# Fitting a helical minibinder to Rpo4

This site poses a problem of mixed chemistry: aromatic and aliphatic side chains lie among charges of both signs, so a binder has to cover the greasy parts without stranding a charge away from water. The target is Rpo4, a subunit of the DNA-directed RNA polymerase of Thermococci, and the binder has 89 residues.

Target sequence: MIGRKKLEEHYITIAEAKELLERRHAEGLAENPEEPMFYEARVSLEHAERFAKLKPEQARELKEKLMGLFDWINERIAAKLVDILPEDYLDIRVIFAKEEYMPTPEEAEEIIKVS

Starting binder: GPAEEAERAFYKNARTAHVLLQDDPNATLESYDALMRLVSAFELHRNDPDVIDETYEETAAVFRRRGVDELILSQLEKAYEAARRVAEQ

Backbone model:
Amino acid sequence: MIGRKKLEEHYITIAEAKELLERRHAEGLAENPEEPMFYEARVSLEHAERFAKLKPEQARELKEKLMGLFDWINERIAAKLVDILPEDYLDIRVIFAKEEYMPTPEEAEEIIKVS
Amino acid sequence: GPAEEAERAFYKNARTAHVLLQDDPNATLESYDALMRLVSAFELHRNDPDVIDETYEETAAVFRRRGVDELILSQLEKAYEAARRVAEQ
Repeated sequence: MIGRKKLEEHYITIAEAKELLERRHAEGLAENPEEPMFYEARVSLEHAERFAKLKPEQARELKEKLMGLFDWINERIAAKLVDILPEDYLDIRVIFAKEEYMPTPEEAEEIIKVS
Repeated sequence: GPAEEAERAFYKNARTAHVLLQDDPNATLESYDALMRLVSAFELHRNDPDVIDETYEETAAVFRRRGVDELILSQLEKAYEAARRVAEQ
């Protein structure tokens, strides 16, 4: 997905974006089978196909669970956590490098357990 | 095994780079396209280290020219190192 976009004031995961892009592609094929998608959308779908690890339902459920785990995990951060699926503390440090709060090792372990 | 671990590491680091690009104001369509070329090179030419090396250098050059965050370049390098481990199997 090119750039991280708010969709109606919601940050979505790559898996959710894949679902939407697949629908747009199918609609585009019906309307203009020779050029069903603009270039940027096609690139976004190709990336979503490679990088989405979860089904969209699973991604939505995990995002909600992460948002409930700690109050400093907002929807934007939760979407990044779902998209990356951190395996260790180093992954957590990468995800939170530009955020106002850096989880402690114990908090990071809780995030990894949920994931 | 080691090849499967390296493949997982490649996709994890490439995915992480992609996610971080989404938040980087210096990322452009060229940045995403270059990363996809590296992923495609891995998928189609994983046993050809010359293709992997060349595609990585091209992607890194794009990232550097655009001034993307060094953390993103670090993830790209880790993806490259994993791809080389696969190629060496």

Every structure and effect described here is computed, and none is measured. Each mutant is made from the baseline, the best design so far, and all edits are in the binder.

## p.Tyr32Leu

Tyr32, on helix 2, lies against target His47 and shares a backbone hydrogen bond with it. The prediction for this mutant is that it binds worse. Leucine still reaches His47 and adds target Met1, so the loss may reflect a flat ring suiting the histidine better than a branched chain.

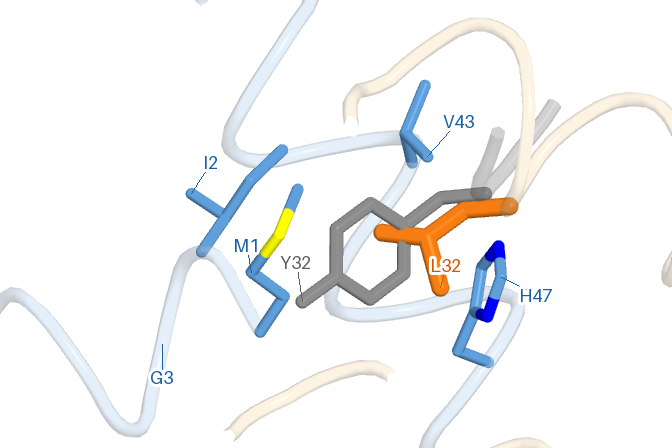
p.Tyr32Leu near target Met1, Ile2 and His47, with the old side chain gray, the new one orange and target residues blue. Each close-up shows one of several predicted models, with close polar atoms joined by dashes; a bond that most other predictions lack is treated as absent in the text.

## p.Glu43Asn

Further along helix 2, Glu43 forms a salt bridge with target Arg50. With asparagine here, binding is expected to decrease. Asn43 hardly reaches the arginine, which gains a hydrogen bond from binder Ser40. Contacts with target Glu40 and Asp91 also go, so the missing bridge need not be the cause.

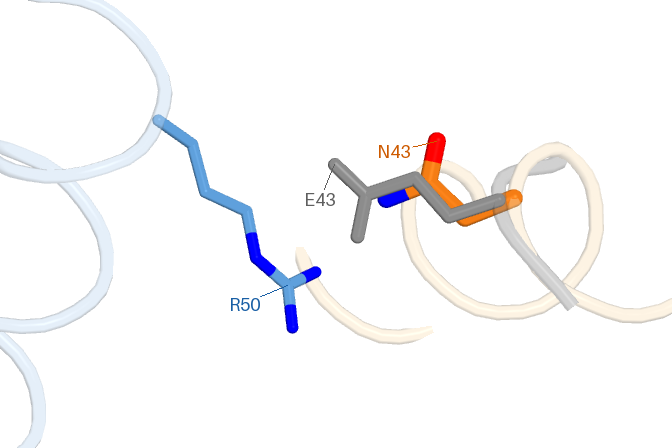
p.Glu43Asn beside target Arg50.

## p.Asp23Glu

Asp23, on helix 1, pairs with target Lys80. Under this edit, predicted affinity moves upward. Glu23 lies along Lys80 and bridges to both it and target Arg76, despite nearing target Glu99. The extra methylene plausibly helps with reach, though binder Arg8 also gains a bridge to target Glu87. This becomes the baseline.

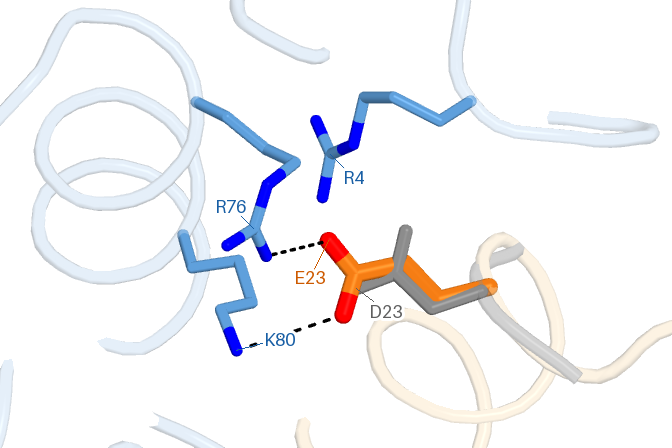
p.Asp23Glu with target Arg4, Arg76 and Lys80.

## p.Arg8Asp

Arg8, early in helix 1, holds that bridge to target Glu87. The computed outcome of reversing its charge is no real change in binding. Asp8 finds no lasting partner, but binder Lys12 takes up the bridge and perhaps compensates. The baseline keeps arginine.

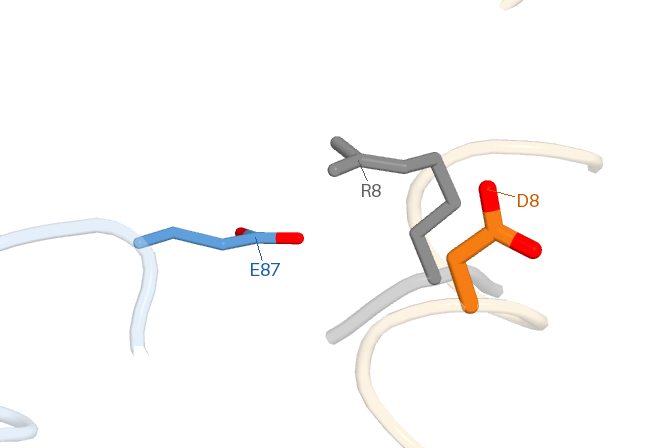
p.Arg8Asp and target Glu87.

## p.Tyr32Phe

Tyr32 now touches target Ile2 and His47 and hydrogen-bonds to the backbone of target Gly3. The mutant is predicted to bind about as well. Phenylalanine keeps a ring against His47, suggesting that the hydroxyl is dispensable. The edit is not carried forward.

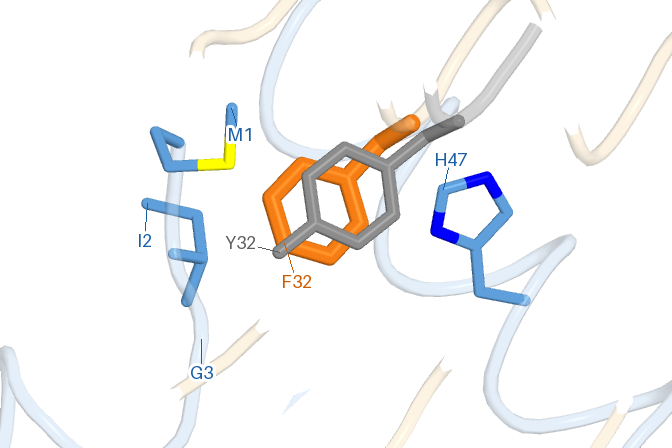
p.Tyr32Phe among target Ile2, Gly3 and His47.

## p.Thr16Ile and p.His18Tyr

On helix 1, Thr16 rests on target Ile84, while His18 contacts target His47, Phe51 and the Met1 backbone. Here the prediction is better binding, and both edits enter the baseline.

Ile16 offers Ile84 a wholly nonpolar neighbour. Tyr18 gives up the Met1 hydrogen bond but keeps both ring contacts and extends to target Ile14. Fuller hydrophobic burial is a reasonable explanation, though neither edit can be credited alone.

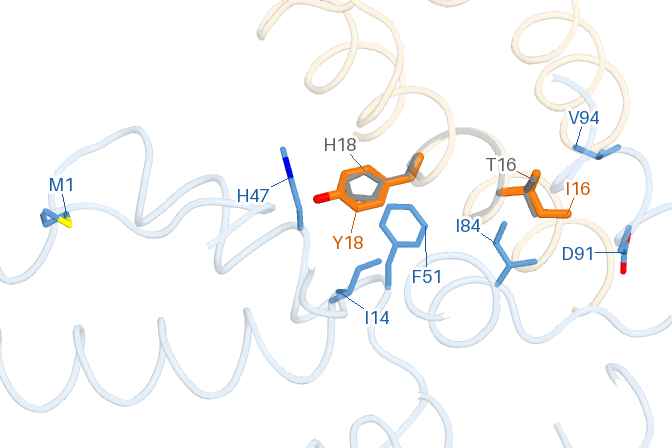
p.Thr16Ile and p.His18Tyr with target Ile14, His47, Phe51 and Ile84.

## p.Leu20Pro and p.Asp69Asn

Leu20, on helix 1, grazes target Val94, and Asp69, in a loop, pairs with target Lys98. With both changed, binding is expected to fall sharply. Pro20 still grazes Val94, while Asn69 loses the salt bridge. Proline lacks the amide hydrogen a helix uses, so distortion of helix 1, the lost charge or both could be responsible.

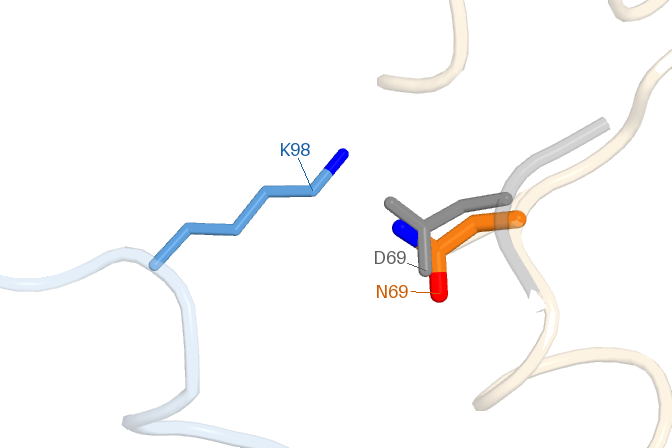
p.Asp69Asn beside target Lys98.

## p.Arg15Gln and p.Val19Ser

Arg15, on helix 1, lies against target Phe51 and Lys53 and hydrogen-bonds to the target backbone at Asp83 and Ile84. A turn away, Val19 covers target Lys80 and Ile84. Under these edits, modelled affinity moves downward.

Gln15 bonds to target His47 instead of the backbone, and Ser19 leaves Lys80 and bonds to target Arg4. Binder Tyr18 and Tyr32 also lose packing. The new hydrogen bonds apparently cannot repay all this, but the blame cannot be divided.

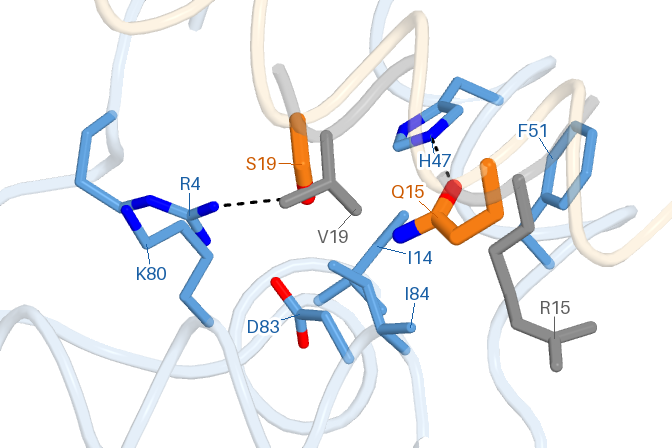
p.Arg15Gln and p.Val19Ser among target Arg4, His47, Phe51, Lys80, Asp83 and Ile84.

## p.Glu23Asp and p.Met36Ala

Glu23 bridges target Arg76 and Lys80, and Met36, on helix 2, spans target His47, Arg50 and Phe51. The predicted outcome of shortening both is essentially unchanged binding, and the baseline stands.

Asp23 pairs with target Arg4 and Lys80, and Ala36 has a backbone hydrogen bond with Arg50. Binder Gln22 settles against target Gly3 and Arg4, which may offset the lost packing.

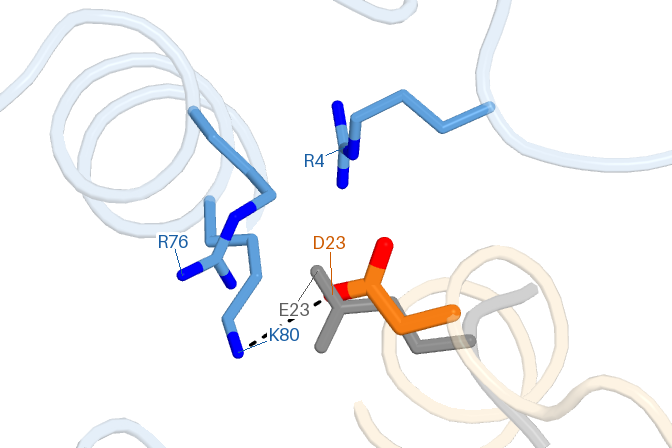
p.Glu23Asp with target Arg4, Arg76 and Lys80.

## p.Tyr32Phe alongside Ile16 and Tyr18

In this baseline, Tyr32 simply leans on target His47. The phenylalanine mutant binds about as well in the model. It preserves that contact, again pointing to the ring as the useful part. Tyrosine stays.

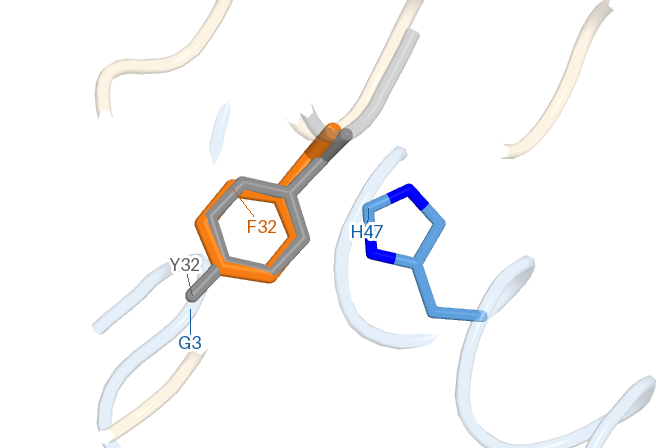
p.Tyr32Phe near target Gly3 and His47.

## p.Leu29Glu and p.Glu43Lys

On helix 2, Leu29 brushes the target's Tyr39 and Val43, while binder Glu43 pairs with target Arg50. The prediction this time is much the same binding. Glu29 hydrogen-bonds to Tyr39, and Lys43 has no settled contact. Either the effects cancel or both are small, and neither edit is kept.

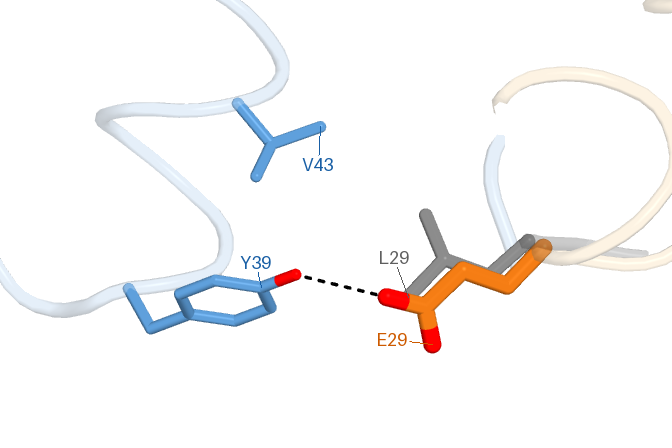
p.Leu29Glu with target Tyr39 and Val43.

## p.Arg8Leu and p.Glu43Lys

Arg8 and Glu43 form salt bridges with target Glu87 and Arg50, respectively. Once both are replaced, binding is expected to stay level. Neither new side chain engages the target, so these bridges look expendable, perhaps because exposed ion pairs gain little over hydration. New contacts from binder Gln22 and Leu29 could also compensate. The baseline is unchanged.

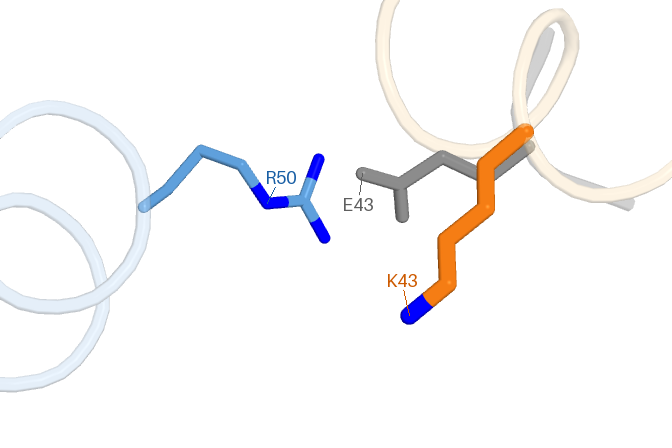
p.Glu43Lys and target Arg50.

## p.Arg15Glu

Arg15 bonds to the target backbone at Asp83 and Ile84, but sits near the like charge of target Lys53. Under the charge reversal, predicted affinity drops. Glu15 does pair with Lys53 and still touches target Phe51, yet a carboxylate cannot donate hydrogen bonds to backbone carbonyls. Those bonds, also lost with glutamine, seem worth more than the new ion pair.

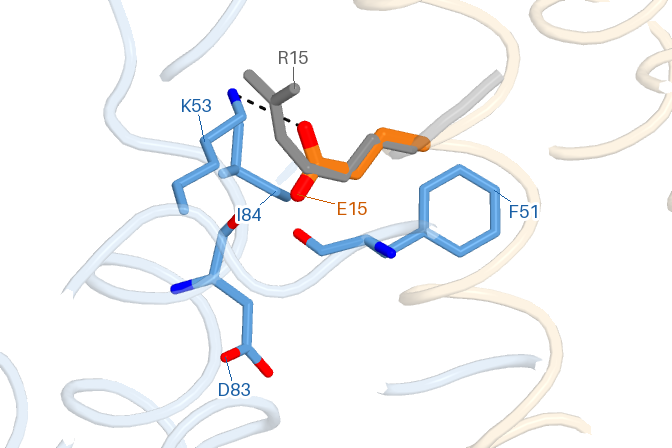
p.Arg15Glu among target Phe51, Lys53, Asp83 and Ile84.

## p.Tyr11Asp

Tyr11, on helix 1, makes no persistent contact with the target. The computed outcome is a gain in binding. Asp11 bridges target Arg50 and Lys53 with no other contacts changing. It probably helps by placing a negative charge where those two and binder Arg15 crowd together. The edit joins the baseline.

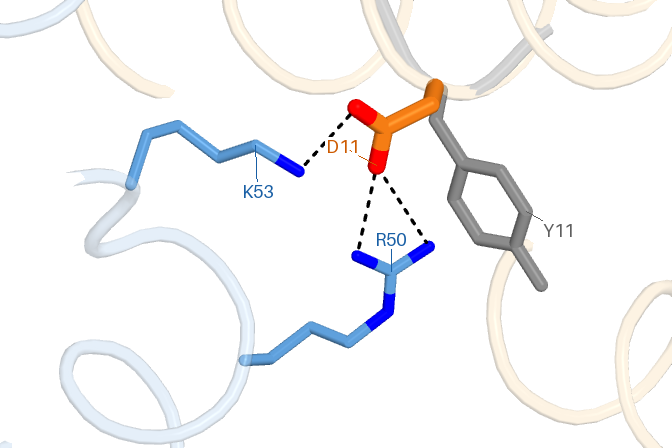
p.Tyr11Asp with target Arg50 and Lys53.

## p.Phe10Tyr

Next door on helix 1, Phe10 only skims target Arg50. This mutant is predicted to bind about as well as the baseline. Tyr10 makes no stable target contact, so its hydroxyl seems to add nothing, and it is not retained.

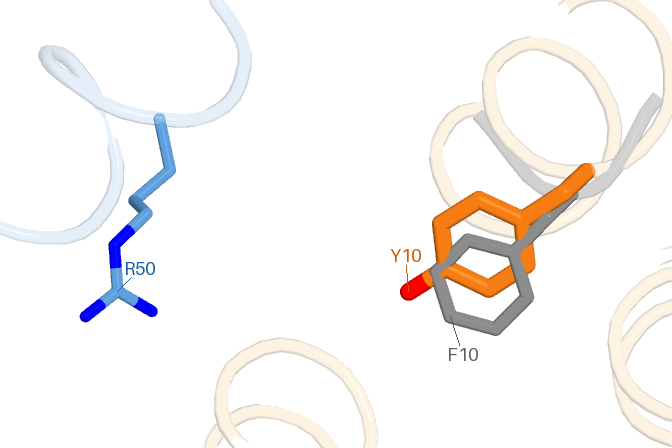
p.Phe10Tyr and target Arg50.

## p.Tyr18Leu

Tyr18 spans target Ile14, His47 and Phe51. For leucine, the prediction is weaker binding. Leu18 keeps only Phe51, suggesting that it is too short to cover the patch. Binder Asp11 also loses its bridge to target Arg50.

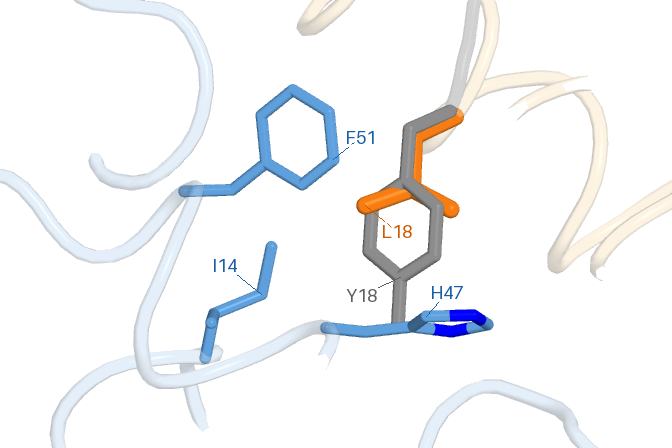
p.Tyr18Leu with target Ile14, His47 and Phe51.

## p.Val39Ile

Binder Val39, on helix 2, rests against target Arg50. With the extra carbon, binding is expected to hold level. Ile39 touches target Phe51 instead, and binder Asp11 lets go of Arg50 while binder Tyr18 bonds to target His47. It looks like an even trade, and valine stays.

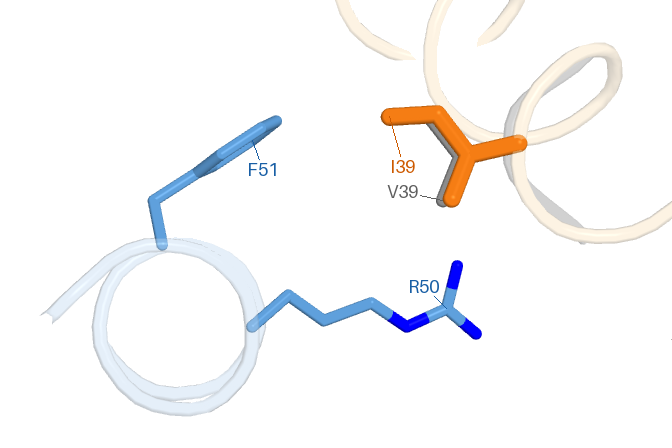
p.Val39Ile near target Arg50 and Phe51.

## p.Glu43Ser

Glu43 lies along target Arg50 and pairs with its charge. Under this edit, predicted affinity hardly moves, so the baseline stands. Ser43 makes no lasting contact, and binder Asp11 loses Arg50 too. Together with the lysine mutants, this argues that the Glu43 bridge is optional here. The contacts do not explain why asparagine cost the starting design.

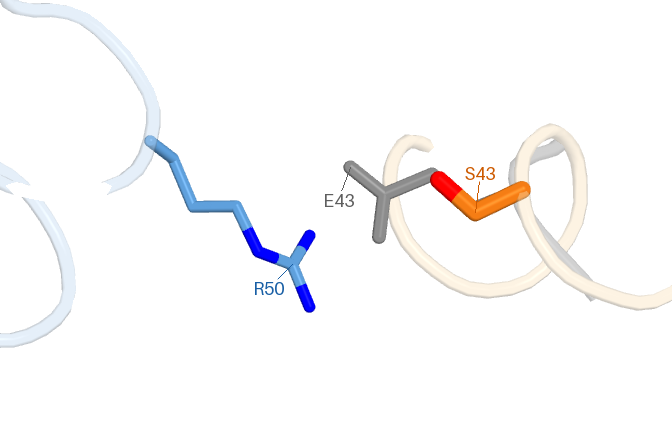
p.Glu43Ser and target Arg50.

## p.Tyr18Ile and p.Gln75Glu

Tyr18 covers target Ile14, His47 and Phe51, while Gln75, on helix 4, touches target Val94. The modelled outcome is a large loss of binding. Ile18 misses Ile14, as leucine did, and Glu75 keeps its contact but brings a charge against a nonpolar side chain. Either could hurt, and the modest contact changes do not account for the size of the loss.

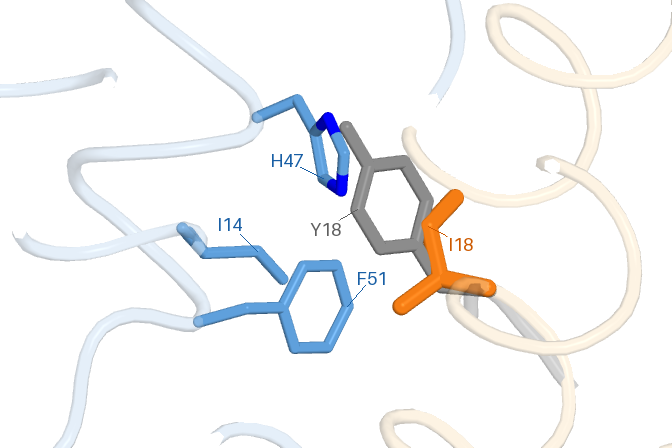
p.Tyr18Ile with target Ile14, His47 and Phe51.

## The design with p.Tyr11Asp, p.Thr16Ile, p.His18Tyr and p.Asp23Glu

The best design carries these four edits, all on helix 1. It is predicted to bind far better than the start, and its interface is modelled with confidence.

Final binder: GPAEEAERAFDKNARIAYVLLQEDPNATLESYDALMRLVSAFELHRNDPDVIDETYEETAAVFRRRGVDELILSQLEKAYEAARRVAEQ

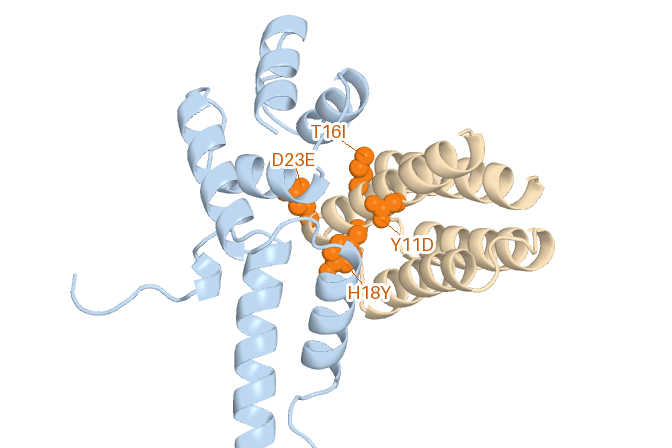
The final complex, with the target pale blue, the binder pale orange and side chains that differ from the start as orange spheres.

## What Rpo4 wants from a binder

The predictions favor an interface centred on helix 1, with arginine at binder position 15 donating hydrogen bonds to the target backbone at Asp83 and Ile84, and tyrosine at 18 spanning target Ile14, His47 and Phe51. Nonpolar residues at 16 and 19 appear to suit target Ile84, though neither is tested alone. Acids flank this centre: aspartate at 11 for target Lys53 and Arg50, and glutamate at 23 for target Arg76 and Lys80, although aspartate serves there in one double mutant.

On helix 2, the predictions favor an aromatic ring at 32 against target His47. Binder positions 8, 10 and 39 tolerate the changes tried, as does 43 apart from asparagine. The changes to avoid are an acid at 15, aliphatic replacements for the rings at 18 and 32 and, on evidence that cannot separate them, proline at 20 and loss of the charge at 69.